The target is a cold-shock protein from Nocardia wallacei. The site is a patch of strands and a short helix, rich in aromatic side chains and bordered by charged loops. The binder is an antibody Fv, numbered sequentially along each chain.

Target sequence: MNEGVVKFFHQQKGYGFIQRPGEPDLFVHYSGLRDKDPSWIRTGQRVRFGIRDGLRGPVAVDVHRAVAPAETPPT

Starting design: VH: QITLKESGPTLVKPTQTLTLTCTVSGFSVTEIGVHWIRQPPGKALEWLGVIFRRGSTDYNAAFMSRLTITKDNSKNQVVLTMNNMDPVDTATYYCARLGDDNFFLYYWGQGTLVTVSS VL: DIQMTQSPSSLSASVGDRVTITCKASQDVFDLFAWYQQKPGKAPKLLIYDITSRETGVPDRFSGSGYGTDFTFTISSLQPEDIATYFCQQSLKIETTFGQGTKLEIK

Predicted structure:
Amino acid sequence: MNEGVVKFFHQQKGYGFIQRPGEPDLFVHYSGLRDKDPSWIRTGQRVRFGIRDGLRGPVAVDVHRAVAPAETPPT
Amino acid sequence: QITLKESGPTLVKPTQTLTLTCTVSGFSVTEIGVHWIRQPPGKALEWLGVIFRRGSTDYNAAFMSRLTITKDNSKNQVVLTMNNMDPVDTATYYCARLGDDNFFLYYWGQGTLVTVSS
Amino acid sequence: DIQMTQSPSSLSASVGDRVTITCKASQDVFDLFAWYQQKPGKAPKLLIYDITSRETGVPDRFSGSGYGTDFTFTISSLQPEDIATYFCQQSLKIETTFGQGTKLEIK
């Protein structure tokens, strides 16, 4: 289970990079999103993803929004 | 099994509006986007545009002034509308979808030839 | 817009020959590059994706190589059923583009 923050995503081109703590930036392409729809992905979005080996290094796959841990109310 | 099938008129007169429907099966248009591509006889494939699962669209800049892609989620259909048709728009029109495990168009319809002439 | 230029436009070869087709992109397309086969009257069929990966069911006589902007498609031993037009594609941008095609014929 991998988690990171979108460093940037160029909406018109359809690709960008994910920042990971202590790791190099990870390439993300719109077709590597879980739903293959780039309309939601933007700078600062927390994401979870898989990693696949590419010829020029790792690439993100199955990328989707990470849900922040909810604070459960007393009720 | 995943299928896409284009339907609509095969003959259109110059200046008329072309409307083509892509009916998909084996997946939902609410799960993944559908692309339109055309191929003039003996020429290169030309990507026309895409409608994504949430309804946003992107178009080939050369066609964007006269091209609209819409969808009907309940009918599992994607519709291409192209205004002001010209004989140079004579082509086979395909709808297609990305593959599950790669970043490329894997699933294609059979295509429909649209002839634009008087 | 990324231009994809194939060479040659047409090619005639004998059964058993090694066939090579090249494609040049106007900018670096990373690994987002594919080859398609299209037989007359049929939709394109994805053969090679991510430059070098064969799609399921594609014979191993088909291969791809390349880096950055320069890509090569090879048929190691041409078979009669390989008569088709072959296209390269960049899929880096949402506005994907295709090469003009190489028509392959058997002598």
């Amino acid at each position: 289970m991998n988690e990171g923050v979108v460093k940037f995503f160029h909406q018109q081109k359809g690709y960008g990079f994910i920042q990971r703590p202590g790791e190099p930036d990870l390439f993300v392409h719109y077709s590597g999103l879980r739903d293959k729809d780039p309309s939601w992905i933007r700078t600062g979005q927390r994401v979870r993803f898989g990693i696949r080996d590419g010829l020029r290094g790792p690439v993100a796959v199955d990328v989707h929004r990470a849900v922040a841990p909810a604070e459960t109310p007393p009720t | 099994q995943i299928t896409l099938k284009e339907s609509g008129p095969t003959l259109v007169k110059p200046t008329q509006t072309l409307t083509l429907t892509c009916t998909v099966s084996g997946f939902s248009v609410t799960e993944i986007g559908v692309h339109w591509i055309r191929q003039p006889p003996g020429k290169a494939l030309e990507w026309l545009g895409v409608i994504f699962r949430r309804g946003s669209t992107d178009y080939n800049a050369a066609f964007m002034s006269r091209l609209t892609i819409t969808k009907d989620n309940s009918k599992n259909q994607v519709v291409l509308t192209m205004n002001n048709m010209d004989p140079v728009d004579t082509a086979t029109y395909y709808c297609a979808r990305l593959g599950d495990d790669n970043f490329f168009l894997y699933y294609w319809g059979q295509g429909t030839l649209v002839t634009v002439s008087s | 817009d990324i231009q994809m230029t194939q060479s040659p436009s047409s090619l005639s070869a004998s059964v058993g020959d090694r066939v090579t087709i090249t494609c040049k992109a106007s900018q670096d397309v990373f690994d987002l590059f594919a080859w398609y086969q299209q037989k007359p009257g049929k939709a394109p069929k994805l053969l090679i994706y991510d430059i070098t990966s064969r799609e399921t069911g594609v014979p191993d006589r088909f291969s791809g190589s390349g880096y950055g902007t320069d890509f090569t498609f090879t048929i190691s031993s041409l078979q009669p059923e390989d008569i088709a037009t072959y296209f390269c594609q960049q899929s880096l941008k949402i506005e994907t583009t295709f090469g003009q095609g190489t028509k392959l014929e058997i002598k």

The heavy chain covers the target's helix at Tyr30 and the loop carrying Asp35, Lys36 and Asp37. The light chain spans target Lys13, Tyr15, Phe27 and His29 and reaches Leu55 and Arg56. All structures and binding changes described here are computational predictions, not experimental observations.

The first variant combines light-chain S91A and K93F, and is expected to help binding. Ala91 keeps the backbone hydrogen bond to target His29. Lys93 lay against target Lys13, whereas Phe93 contacts both Lys13 and Tyr15. Replacing a positive charge beside a lysine with an aromatic ring is the likelier source of the gain, though neither substitution is tested alone. Both enter the working design.

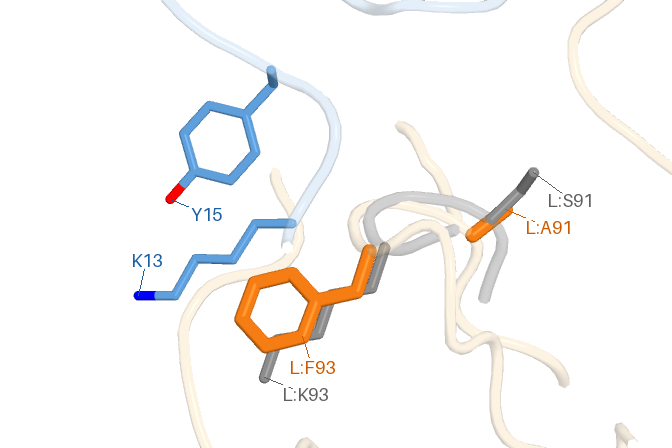
Light-chain K93F and S91A with target Lys13 and Tyr15, showing old side chains in gray, new ones in orange and target residues in blue. Each close-up shows one of several predicted models, with close polar atoms joined by dashes; the text counts only contacts that most of the models share.

Light-chain F30E with L32S is expected to hurt badly. Phe30 rested against target Phe27 and Arg56, and Leu32 against Phe27 and His29. Glu30 now only grazes Arg56, and Ser32 hardly reaches His29. These polar replacements probably leave the target's aromatic patch poorly covered, and they are dropped.

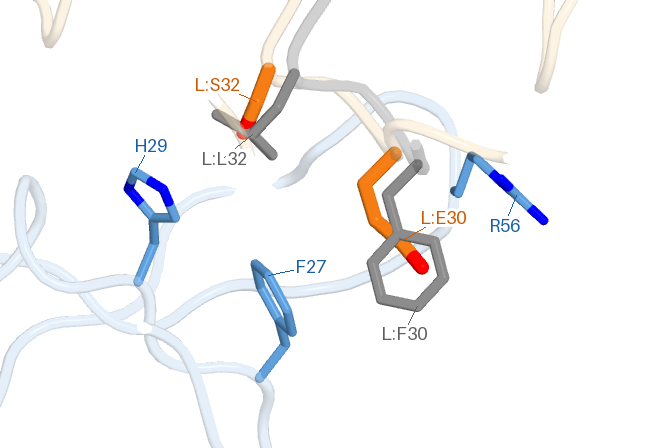
Light-chain F30E and L32S beside target Phe27, His29 and Arg56.

Heavy-chain S56A, together with light-chain F30R and F33L, is expected to help. Arg30 retains the packing on target Phe27, presumably through its long side chain, but gives up that on Arg56. Heavy-chain residue 56 stays at the fringe, and light-chain residue 33 has no consistent target contact before or after. The contacts do not explain the gain, but all three substitutions are carried forward.

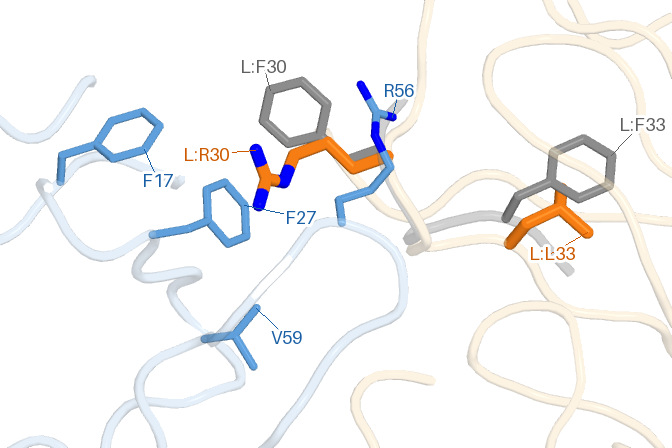
Light-chain F30R and F33L with target Phe17, Phe27, Arg56 and Val59.

With heavy-chain G99D and light-chain T52F and F93Y, predicted binding is essentially unchanged. Asp99, like the glycine, only brushes target Lys36. Phe52 makes fuller contact with target Leu55, to no net benefit. Tyr93 lies on target Lys13 and Tyr15 just as phenylalanine does, suggesting that either ring suits this spot. The working design stays as it is.

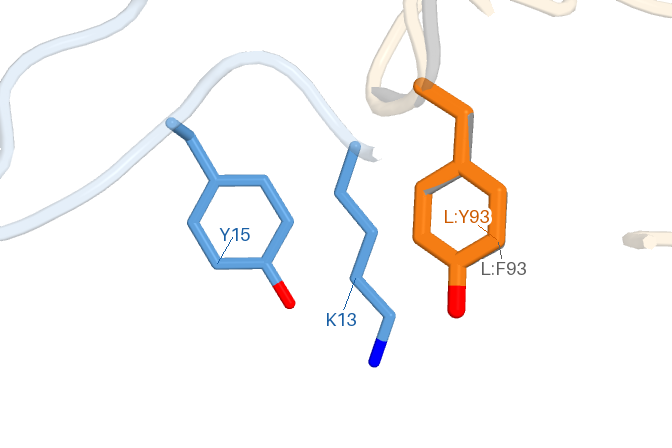
Light-chain F93Y beside target Lys13 and Tyr15.

Heavy-chain R53K and G99S plus light-chain A91P are expected to make little difference. Lys53 loses the salt bridge to target Asp35 but keeps its loop packing and the backbone hydrogen bond to Asp37. Ser99 remains marginal, and Pro91 preserves the backbone bond to target His29. The salt bridge may be dispensable, or offset by new packing between heavy-chain Phe103 and His29. The variant is not adopted.

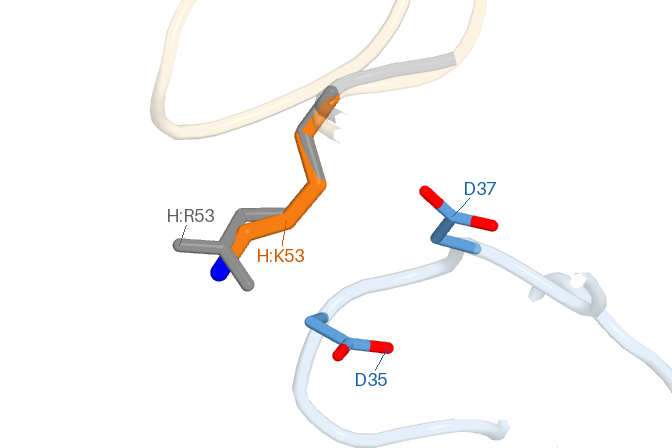
Heavy-chain R53K with target Asp35 and Asp37.

Combining heavy-chain L98F with light-chain L92I and F93Y is expected to hurt considerably. Leu98 touched target Tyr30, Ser31 and Lys36, while Phe98 reaches only Tyr30. Ile92 keeps target Tyr15 and His29 but loses Phe27, and hydrogen bonds to target Asp37 and Leu55 disappear elsewhere. Since F93Y appeared earlier in a neutral variant, suspicion falls on replacing the leucines, whose shape seems to fit here. Nothing is kept.

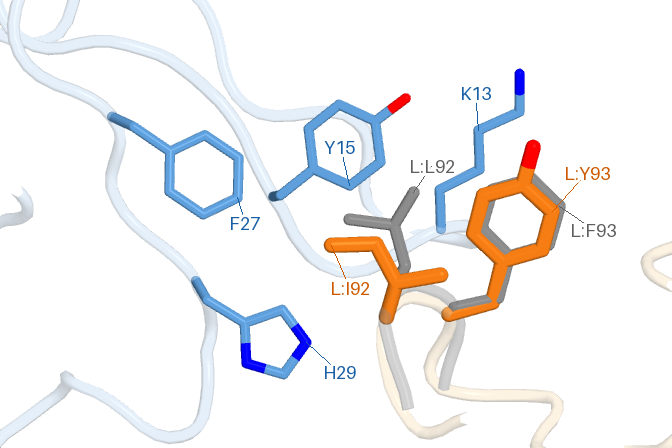
Light-chain L92I and F93Y with target Lys13, Tyr15, Phe27 and His29.

The heavy-chain pair I32W and R53H is expected to hurt. Trp32 still leans on target Lys36, and His53 trades the salt bridge to target Asp35 for a hydrogen bond while losing the backbone bond to Asp37. Heavy-chain Leu98 also comes away from target Tyr30 and Ser31. The bulky indole or the shorter histidine may unseat the heavy chain, and both are set aside.

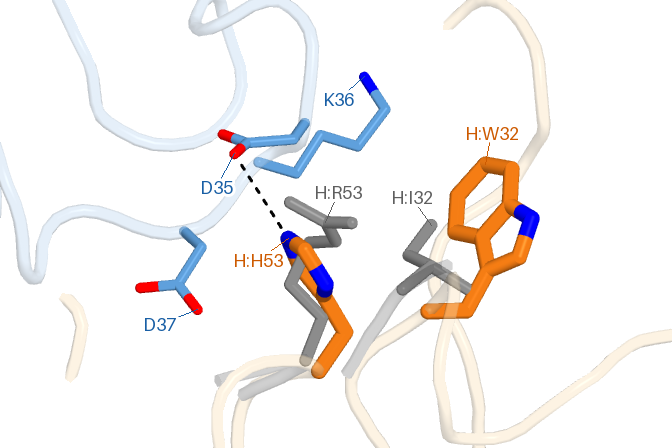
Heavy-chain R53H and I32W beside target Asp35, Lys36 and Asp37.

Heavy-chain R53H, now with light-chain R30Y and A91I, is expected to hurt severely. His53 changes as before, and neighboring Arg54 stops packing against target Asp37. Tyr30 retains target Phe27, while Ile91 adds packing on His29 to its backbone bond. A looser hold on the acidic loop may contribute, but the light-chain contacts do not account for the larger penalty. The working design stands.

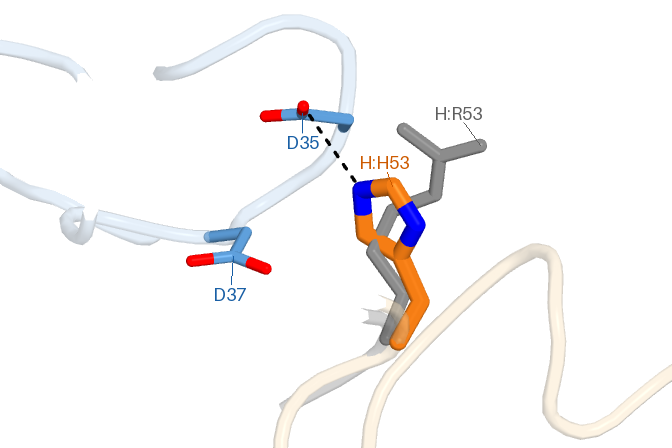
Heavy-chain R53H with target Asp35 and Asp37.

A variant carrying heavy-chain F52I and F103S and light-chain A91W is expected to hurt greatly. It cannot be placed reliably on the target, so its contacts are unknown. In the working design, Phe52 covers target Tyr30, Asp37 and Pro38, and Phe103 covers Ser31 and Gly32. Losing both rings while forcing tryptophan in beside target His29 plausibly spoils the fit. The variant is discarded.

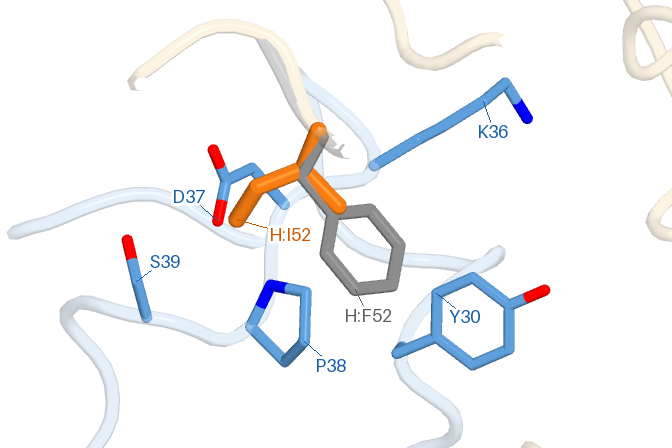
Heavy-chain F52I, superimposed on the earlier design's pose, with target Tyr30, Lys36, Asp37, Pro38 and Ser39.

Light-chain R30E, I51V and F93V are together expected to hurt a great deal. Glu30 gains a salt bridge to target Arg56 but abandons Phe27. The valines keep their predecessors' partners, with less surface to offer. Both variants containing Glu30 lose its packing on Phe27 and fare poorly, which suggests that covering this ring matters more than pairing charges, although neither isolates the substitution. None is retained.

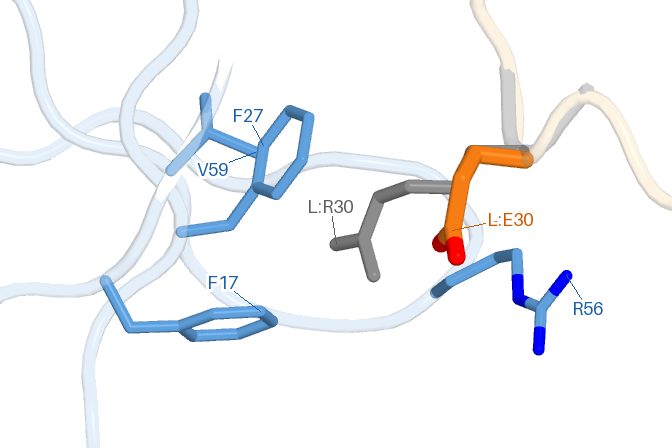
Light-chain R30E with target Phe17, Phe27, Arg56 and Val59.

Heavy-chain R54H with light-chain D31T and L92V is expected to hurt markedly. Arg54 formed salt bridges with target Asp35 and Asp37, whereas His54 only hydrogen-bonds to Asp37, as suits a shorter, mostly neutral side chain. Thr31 loses the hydrogen bond to the backbone of target Leu55, and Val92, like isoleucine earlier, misses Phe27. Light-chain Arg30 also ends up near the like charge of target Arg56. Any of these could contribute, and the variant is dropped.

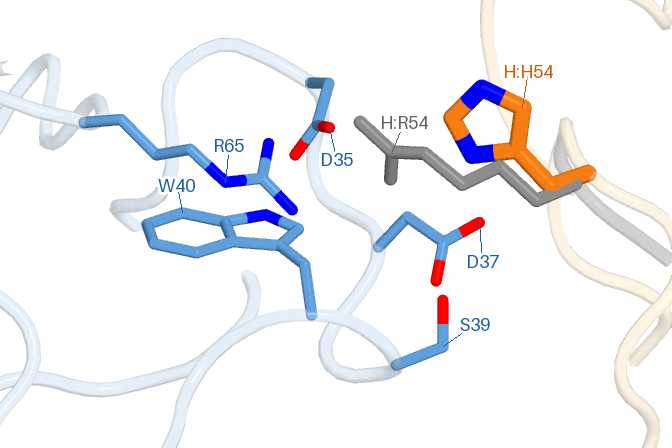
Heavy-chain R54H with target Asp35, Asp37, Ser39, Trp40 and Arg65.

Heavy-chain G99S and F104Y, joined by light-chain D28W, are expected to help. Trp28 replaces a salt bridge to target Arg56 with packing, and an indole is a good partner for a guanidinium group. Light-chain Arg30 gains a backbone hydrogen bond to Arg56, and heavy-chain Phe103 picks up target His29 and Val59, although light-chain Asp31 stops packing on Leu55. Ser99 only skims the target and Tyr104 has no lasting contact, so Trp28 is the most direct explanation, though indirect effects remain possible. All three join the working design.

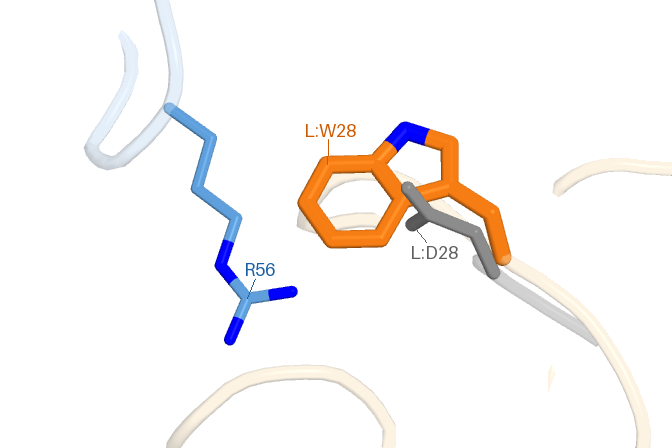
Light-chain D28W beside target Arg56.

Introducing heavy-chain L98Y with light-chain D31S and I51W is expected to hurt substantially. No dependable binding pose emerges. Leu98 had rested on target Tyr30 and Lys36, while Asp31 and Ile51 held target Leu55 and Arg56 through hydrogen bonds and packing. The larger rings may not fit, and serine may be too short to replace aspartate. The working design is unchanged.

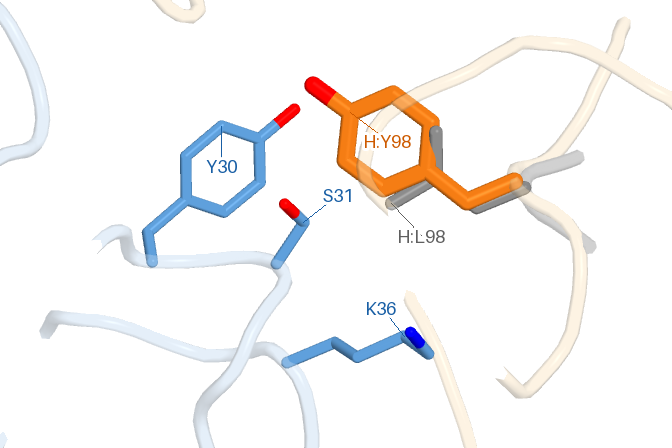
Heavy-chain L98Y, superimposed on the earlier design's pose, with target Tyr30, Ser31 and Lys36.

Heavy-chain R54K plus light-chain W28I and I51T is expected to hurt sharply. Despite its charge, Lys54 loses the salt bridges to target Asp35 and Asp37, keeping only the backbone bond to Asp37. Ile28 falls out of contact, and Thr51 retains target Leu55 but not Arg56. Heavy-chain Leu98 and Phe103 lose some packing too. Both flanks of the site appear to loosen, and the substitutions are left behind.

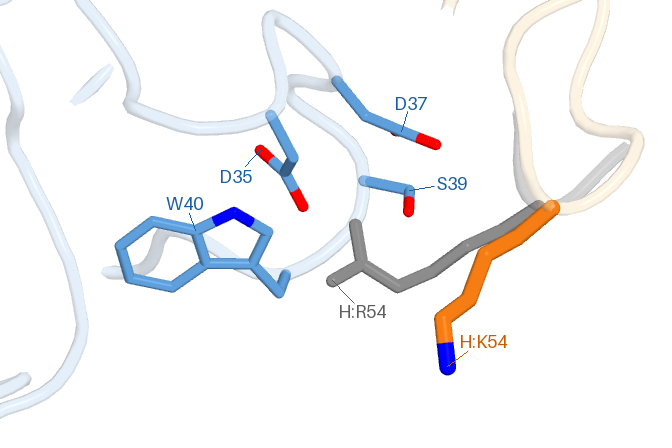
Heavy-chain R54K with target Asp35, Asp37, Ser39 and Trp40.

The light-chain combination I51F, L92Y and F93Q is expected to hurt heavily. Phe51 and Tyr92 keep the existing partners, but Gln93 loses target Tyr15. Light-chain Asp31 also loses its hydrogen bonds to the backbone of target Leu55 and Arg56, perhaps displaced by the extra bulk. New packing on that loop from light-chain Thr52 and Phe71 apparently cannot compensate, and the variant is not kept.

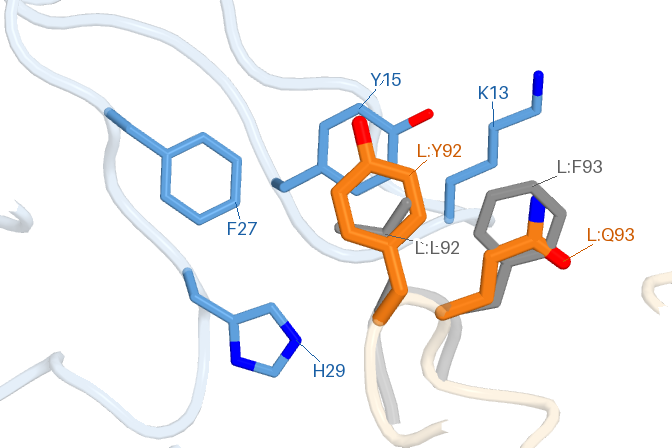
Light-chain L92Y and F93Q with target Lys13, Tyr15, Phe27 and His29.

The best design overall carries heavy-chain S56A, G99S and F104Y and light-chain D28W, F30R, F33L, S91A and K93F. Its interface is modelled with confidence, and it is predicted to bind far better than the starting design.

Final design: VH: QITLKESGPTLVKPTQTLTLTCTVSGFSVTEIGVHWIRQPPGKALEWLGVIFRRGATDYNAAFMSRLTITKDNSKNQVVLTMNNMDPVDTATYYCARLSDDNFYLYYWGQGTLVTVSS VL: DIQMTQSPSSLSASVGDRVTITCKASQWVRDLLAWYQQKPGKAPKLLIYDITSRETGVPDRFSGSGYGTDFTFTISSLQPEDIATYFCQQALFIETTFGQGTKLEIK

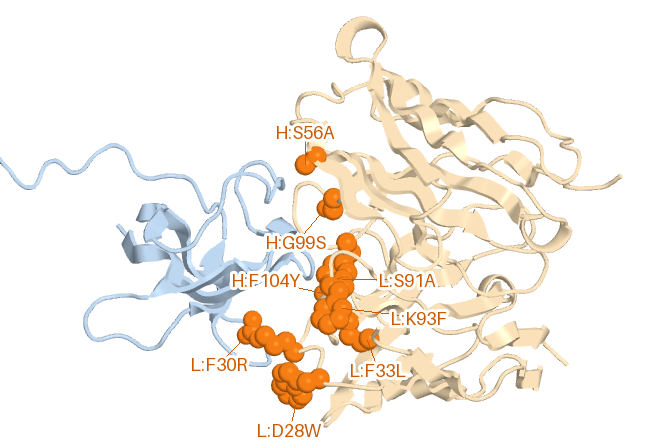
The final complex, with the target in pale blue, the binder in pale orange and side chains that differ from the start as orange spheres.

The predictions favor a binder that covers the aromatic patch while holding the loops around it, though grouped substitutions make each preference an inference. On the heavy chain, they favor Arg54 against target Asp35 and Asp37, a long basic side chain at 53, and Phe52, Leu98 and Phe103 around the short helix. On the light chain, they favor Leu32, Leu92 and a residue such as Arg30 over target Phe27, an aromatic ring at 93 against Lys13 and Tyr15, and a compact residue at 91 whose backbone bonds to His29. The target's Leu55 and Arg56 seem best served by light-chain Trp28 and Ile51 for packing and Asp31 for hydrogen bonds to their backbone.

The predictions argue against glutamate at light-chain 30, beta-branched residues at light-chain 92, aromatic rings at heavy-chain 98, histidine at heavy-chain 53, and histidine or lysine at heavy-chain 54. At target Arg56, they favor close packing and hydrogen bonding over simply supplying an opposite charge.